# Tuning a minibinder against pertussis toxin subunit 5

The target was subunit 5 of pertussis toxin, from Bordetella pertussis: GLPTHLYKNFTVQELALKLKGKNQEFCLTAFMSGRSLVRACLSDAGHEHDTWFDTMLGFAISAYALKSRIALTVEDSPYPGTPGDLLELQICPLNGYCE

The starting binder had 65 residues: MTLEEQVEELKKLLEEHDIEGLVANKGKGERKLKFKLSDQKEWNEVPKPTLDGFIEEIEEAIEER

Predicted structure:
Amino acid sequence: GLPTHLYKNFTVQELALKLKGKNQEFCLTAFMSGRSLVRACLSDAGHEHDTWFDTMLGFAISAYALKSRIALTVEDSPYPGTPGDLLELQICPLNGYCE
Amino acid sequence: MTLEEQVEELKKLLEEHDIEGLVANKGKGERKLKFKLSDQKEWNEVPKPTLDGFIEEIEEAIEER
């Protein structure tokens, strides 16, 4: 498969929810001073209800609203310049760091 | 609850209790939903794969302190 990368202690700079026909997708831009921006997206599975999509989105919205640090695992896109796939999202302690 | 209401509740818990949360959707590993309170070394696994389930488990863990 394509490489994956773990980015620790970034913050959510931008979060966008998009409709793709009957499916949903959200994308986030993660920021850390001194590092390149990280862009990653998650699309729902094309099901009428996808609780994992909703839970991941809820985490992203919460982290964005609180300006909390996050850790994220991203699988590279095969297309240069295209956001990777968001595999994992961790909300760090509000007053601390992810280890 | 709506997603919006769930997010508002989660934000309150995160602000009040310094909780770590992790959600992993399929990729390199299996799906996981877990949290850790600030005074814990071990993760608490959440069996119900919803944001409501996540919140309920956190609230129960806090009440048991």

The site comprised a helical face of the target, including Trp52, Thr55, Phe59 and Leu66, and a neighbouring strand from Leu87 to Ile91, followed by a loop. The binder laid its first helix against that face and paired its first strand with the target's strand.

All structures and binding effects here came from computation, not experiment. Each design was built on, and compared with, the best so far, called the template. Changed residues always belong to the binder, and the residues they touch to the target.

## Design 1

Leu22Thr altered a first-strand residue lying against Gln90, and Arg31Trp a second-strand residue touching Trp52. Predicted binding was far weaker. Thr22 added Glu88, and Trp31 spread over Thr51, Trp52 and Thr55. The bulky indole may have displaced its neighbours, since the binder's Leu33 and Pro49 lost Trp52.

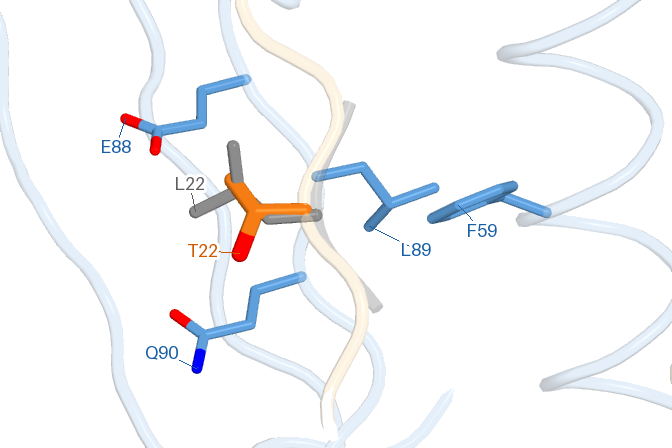
Leu22Thr, with the old side chain gray, the new one orange, and target residues including Glu88 and Gln90 blue. Only one of the repeated predictions is pictured each time, with dashes for its possible hydrogen bonds; only those that persist from model to model count as bonds in the text.

## Design 2

Gly27Phe replaced a loop glycine that grazed Leu87, while Arg31Asn shortened the side chain on Trp52. The pair was predicted to be very harmful. Asn31 kept Trp52, but Phe27 found no lasting partner and the first helix lost contacts. The loop may have given up glycine's flexibility for nothing.

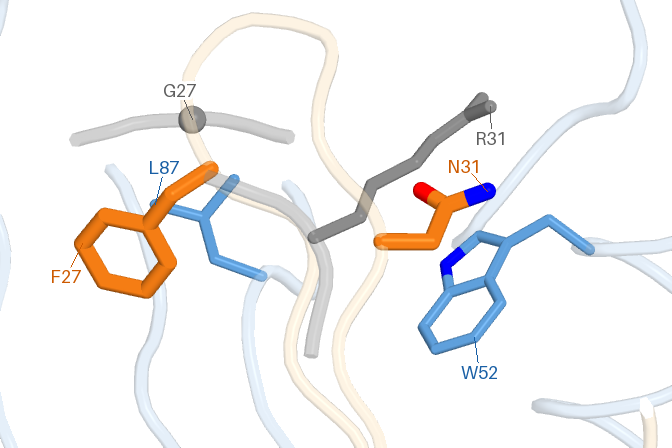
Arg31Asn and Gly27Phe, with target Trp52 and Leu87.

## Design 3

Gly21Val, Val23Phe, Arg31Ile and Lys32Met came together. Gly21 had paired with Ile91's backbone, Val23 sat among Trp52, Thr55, Met56 and Phe59, and Arg31 and, faintly, Lys32 touched Trp52. Predicted binding weakened sharply. Val21 gained Phe59 and Ile31 kept Trp52, which Phe23 and Met32 lost. Larger side chains may have crowded the paired strands.

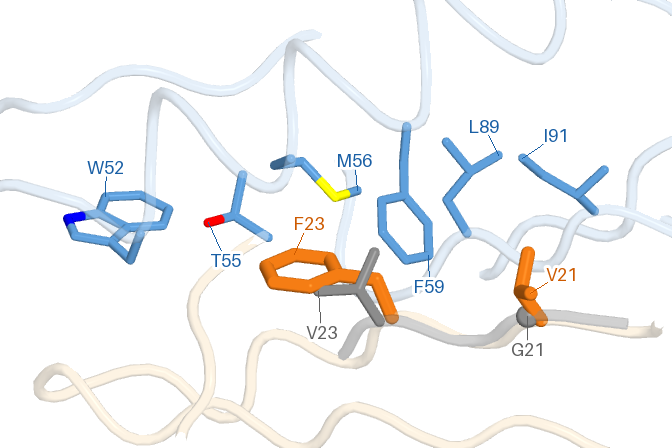
Val23Phe and Gly21Val, with target Trp52, Phe59 and Ile91.

## Design 4

Leu14Tyr changed a first-helix residue resting on Leu66 and Ile91, alongside Leu22Ile at Gln90 and Gly27Glu near Leu87. Predicted binding was probably weaker. Tyr14 hydrogen-bonded to the backbone of Ile91 and Cys92, Ile22 moved onto Phe59 and Ile91, and Glu27 remained peripheral. The binder's Glu20 approached the target's Glu99, so repulsion may have offset the gains.

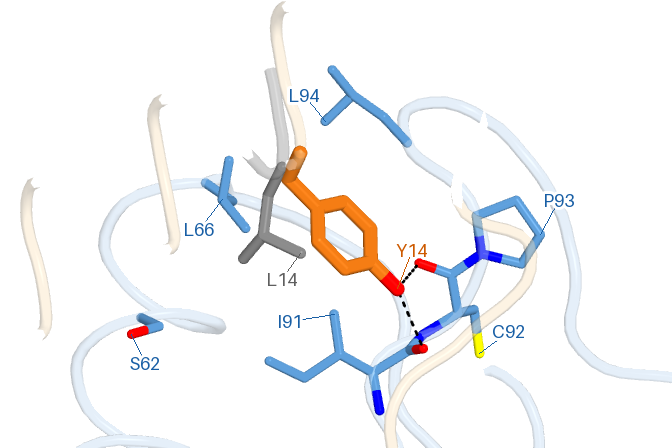
Leu14Tyr, with target Leu66, Ile91 and Cys92.

## Design 5

Asp18Asn neutralized a loop residue skimming Pro93 and Leu94, and Val23Phe enlarged the valine between Trp52 and Phe59. This was predicted to be harmful, with some doubt. Asn18 hydrogen-bonded to Leu94's backbone, but Phe23 lost Thr55, and the binder's Pro49 let go of Thr51 and Trp52. The ring was perhaps too large here.

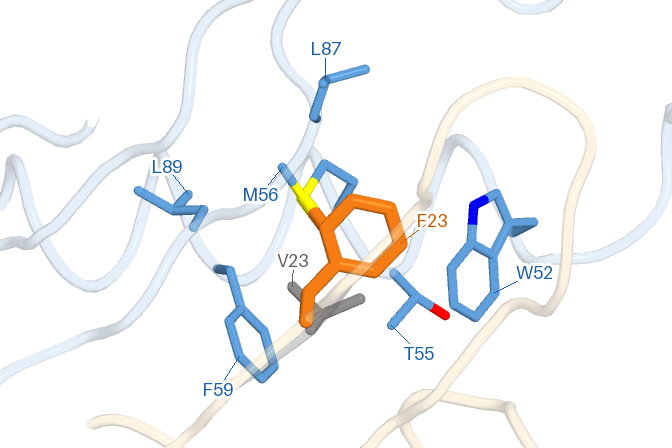
Val23Phe, with target Trp52, Thr55, Met56 and Phe59.

## Design 6

Leu14Tyr, at Leu66 and Ile91, returned with Asn25Arg, which replaced Leu87's backbone partner. Predicted binding was stronger, and both changes entered the template. Tyr14 again bonded to the backbone of Ile91 and Cys92, which leucine's side chain cannot do, and Arg25 lay against the acidic Glu88.

The strand pairing also slipped by one residue: the binder's Ala24 now paired with Leu89, while Val23 faced Glu88 and Gln90. Because successive strand side chains point in opposite directions, these positions swapped roles. Either the new contacts or this new register could explain the gain.

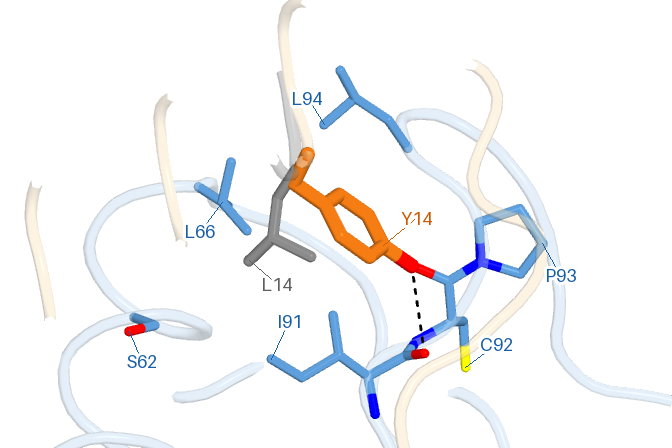
Leu14Tyr, with target Leu66 and Ile91 through Leu94.

## Design 7

Ala24Val enlarged the alanine touching Phe59, and Trp43Leu replaced a loop residue brushing Gln90. Much weaker binding was predicted. Val24 lost its pairing with Leu89 and met Glu88 instead, while Leu43 made no stable contact. A branched side chain may not have fitted the alanine's space.

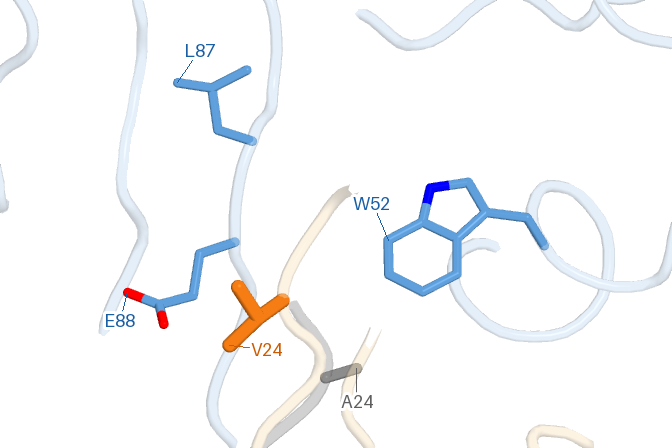
Ala24Val, with the old binder overlaid on the new pose, and target Trp52, Leu87 and Glu88.

## Design 8

Glu15Arg reversed a charge beside Leu66, Val23Ile extended the residue over Glu88 and Gln90, and Lys34Phe altered one without a steady partner. Predicted binding became far stronger, and all three were carried forward. Their own partners stayed the same, but the binder's Leu33 and Leu51 gained Phe59. Better burial of that ring may have helped, though the contacts singled out no one change.

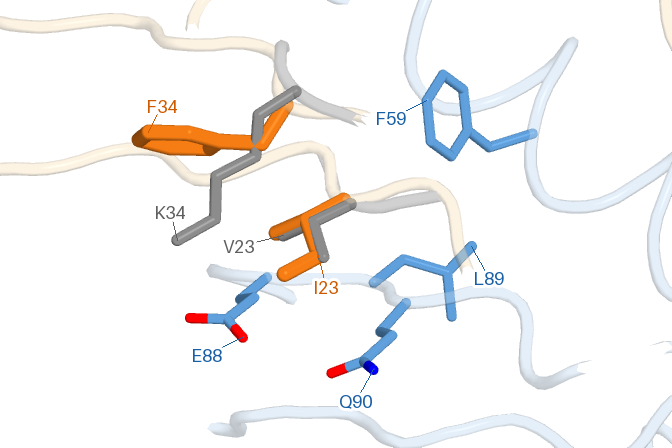
Val23Ile and Lys34Phe, with target Phe59, Glu88 and Gln90.

## Design 9

This design combined Arg15Leu, Ile19Trp, Lys26Ile and Thr50Gln. Arg15 had touched Leu66, Lys26 lay on Trp52 and paired with Leu87, and Ile19 and Thr50 grazed Pro93 and Thr55, respectively. The set was predicted to be very harmful. No reliable bound arrangement emerged, so contacts could not explain why.

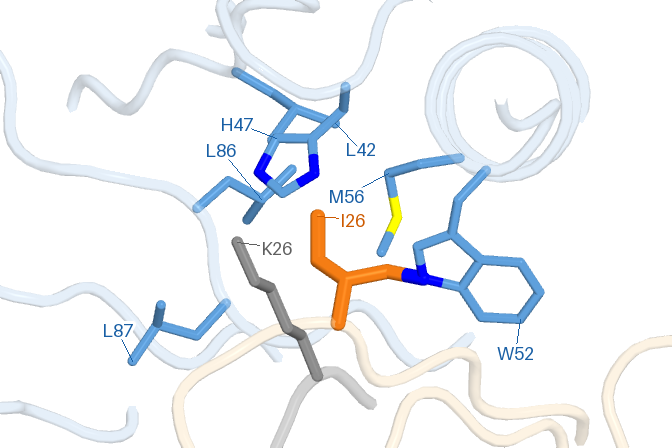
Lys26Ile, with target Trp52, Met56 and Leu87.

## Design 10

Leu3Asn removed a leucine resting on Leu57, while Ala24Tyr and Arg31Tyr put rings at positions touching Trp52. Predicted binding was much weaker. The binder shifted: Tyr31 hydrogen-bonded to Thr51 and Thr55, but Asn3 disengaged and Tyr24 lost its pairing with Leu89. As with valine, position 24 seemed short of room.

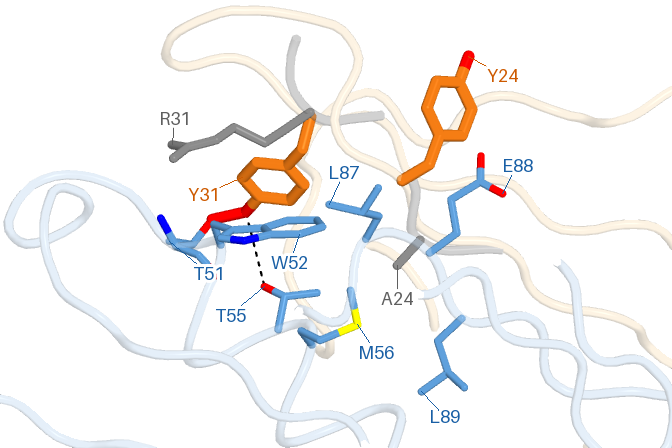
Arg31Tyr and Ala24Tyr, with target Thr51, Trp52, Thr55 and Glu88.

## Design 11

Tyr14Phe removed the hydroxyl bonded to Ile91 and Cys92, Leu22Ile reshaped the residue on Phe59 and Ile91, and Arg31Ala trimmed one on Trp52. Predicted binding weakened. Ile22 kept its partners and Ala31 still reached Trp52, whereas Phe14 lost the hydrogen bonds, along with Pro93 and Leu94. The missing hydroxyl was a plausible cause, though not isolated.

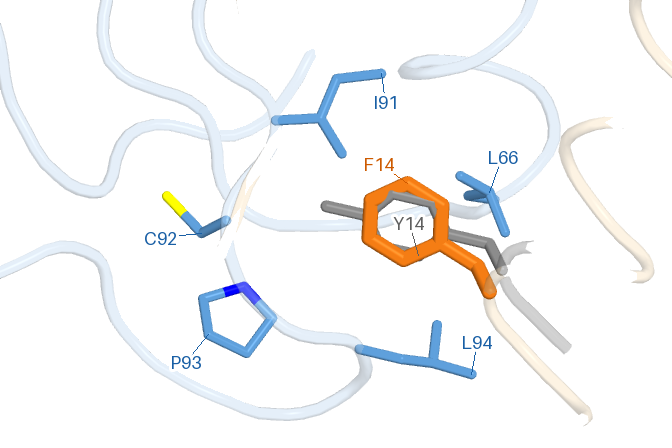
Tyr14Phe, with target Ile91, Cys92 and Pro93.

## Design 12

Val7Asn and Leu33His put polar groups where valine had met Gly58 and Ile61, and leucine Trp52, Thr55 and Phe59. Arg15Phe, at Leu66, and Leu22Phe, at Phe59 and Ile91, added rings. The prediction was far weaker binding, with no dependable model of the complex. Burying polar groups against hydrophobic surface may have contributed.

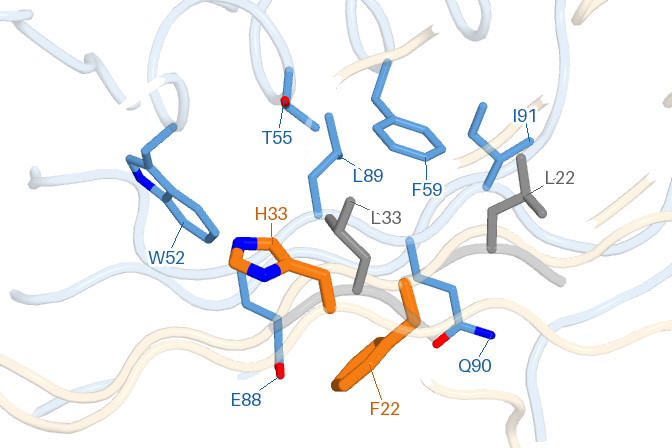
Leu22Phe and Leu33His, with target Trp52, Phe59 and Ile91.

## Design 13

Lys11Val replaced a helix lysine on Ala65 and Leu66. With it came Leu22Ile at Phe59 and Ile91, Arg31Lys at Trp52, and Gln40Met at a loop position lacking steady contact. Together they were predicted to be helpful, and this became the template. Val11 touched Ser62 and Leu66, while the other three had unchanged contacts. A compact hydrophobic residue may have suited Leu66 better than lysine.

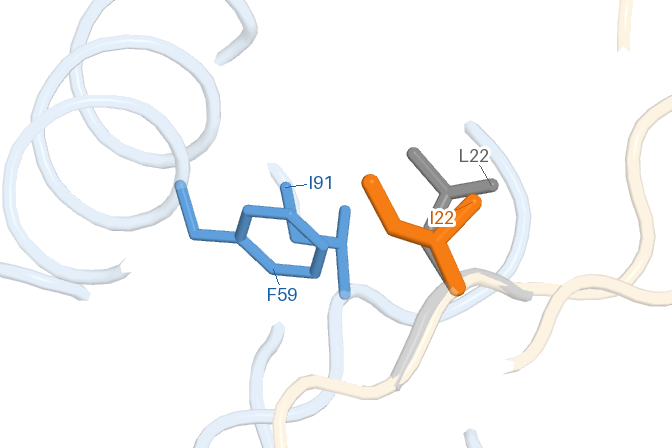
Leu22Ile, with target Phe59 and Ile91.

## Design 14

Gly21Tyr and Trp43Ala changed residues that only skimmed Ile91 and Gln90, respectively. Predicted binding fell steeply. Tyr21 lay against Gln90, Ala43 had no lasting contact, and the binder's Ala24 lost Trp52. These small differences explained little; the glycine or tryptophan may have supported the binder's own fold.

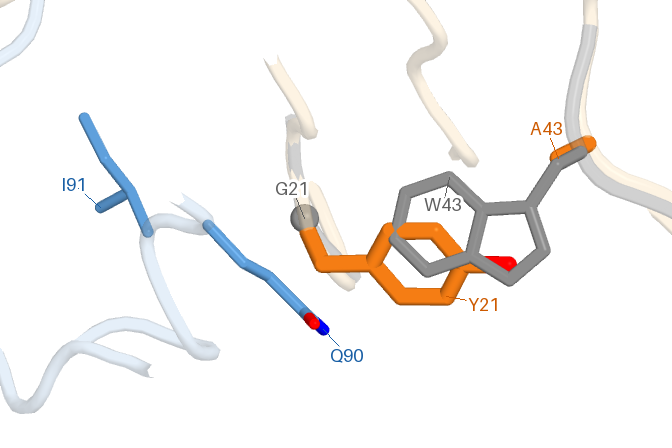
Gly21Tyr and Trp43Ala, with target Gln90 and Ile91.

## Design 15

Arg25Glu reversed a charge that formed a salt bridge with Glu88, and Lys31Pro replaced a lysine on Trp52. The pair was predicted to be roughly harmless, and the template stayed. Glu25 now faced a like charge, while Pro31 touched Trp52 and Thr55. Either the salt bridge mattered little or the proline compensated.

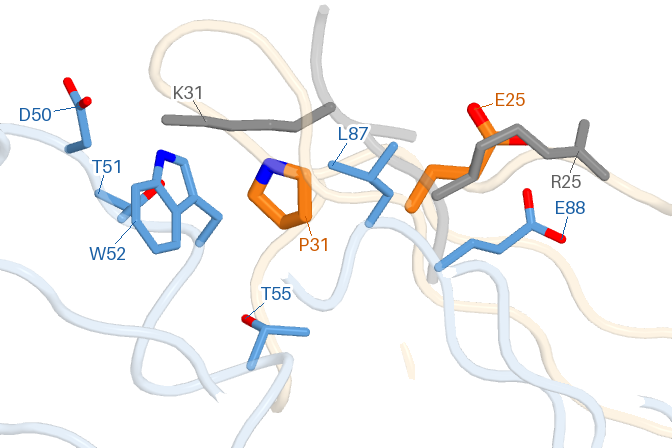
Arg25Glu and Lys31Pro, with target Trp52, Thr55 and Glu88.

## Design 16

Val11Tyr enlarged the residue on Ser62 and Leu66, Ile23Thr altered the one over Glu88 and Gln90, and Leu33Ile the one on Trp52, Thr55 and Phe59. Far weaker binding was predicted. Tyr11 traded Ser62 for Ala65, Thr23 kept its partners, and Ile33 lost Thr55. The binder's Ile22 also stopped packing against Ile91, suggesting a poorer overall fit.

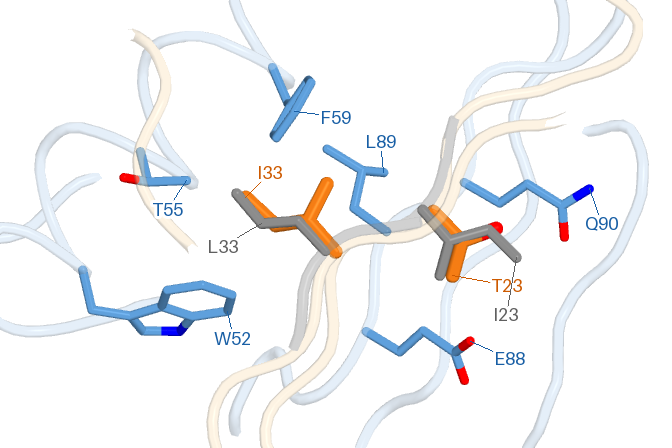
Ile23Thr and Leu33Ile, with target Thr55, Phe59, Glu88 and Gln90.

## Design 17

Val11Tyr and Tyr14Leu changed helix residues on Leu66, joined by Ile23Met over Glu88 and Gln90, and Leu33Phe at Trp52, Thr55 and Phe59. The combination was predicted to be very harmful. The binder could not be placed reliably, so lost tyrosine hydrogen bonds and crowding remained only possible causes.

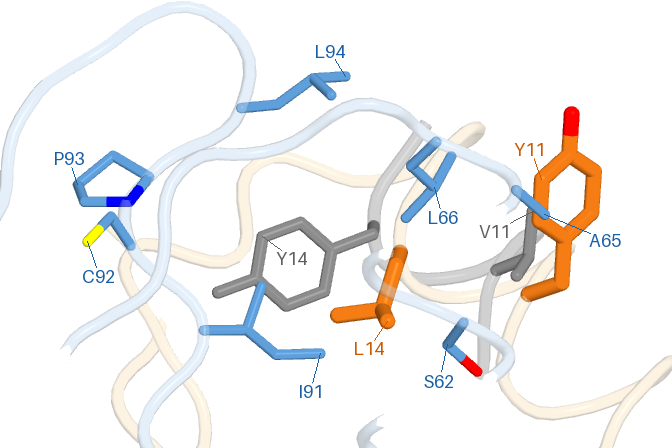
Tyr14Leu and Val11Tyr, with target Ser62, Leu66, Ile91 and Cys92.

## What this target wanted from a binder

Design 13 was the best overall, with far stronger predicted binding than the start: MTLEEQVEELVKLYREHDIEGIIARKGKGEKKLFFKLSDMKEWNEVPKPTLDGFIEEIEEAIEER

It carried Lys11Val, Leu14Tyr, Glu15Arg, Leu22Ile, Val23Ile, Asn25Arg, Arg31Lys, Lys34Phe and Gln40Met.

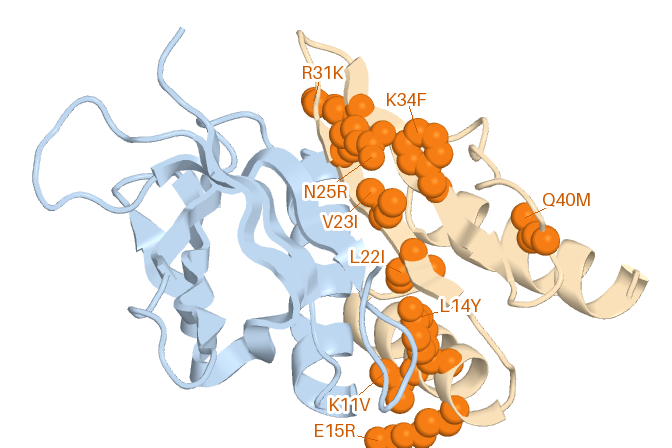
The final complex, with the target pale blue, the binder pale orange and side chains differing from the start as orange spheres.

The predictions favored a binder strand whose positions 22, 24 and 26 paired with the target's Ile91, Leu89 and Leu87, with an aliphatic residue at 22, isoleucine at 23 and a small alanine at 24. The binder's Leu33, Leu51 and Phe54 helped cover the target's Phe59. On the first helix, they favored aliphatic residues at 3, 7 and 11, and a tyrosine at 14 that could both pack and hydrogen-bond to the target's backbone. A positive charge at 25 appeared dispensable.

The predictions argued against larger residues at binder positions 21 and 24, aromatic rings at 11 and 31, polar replacements at 3 and 7, and replacing Leu33 or Trp43. Because every design combined changes, each of these preferences remained an inference.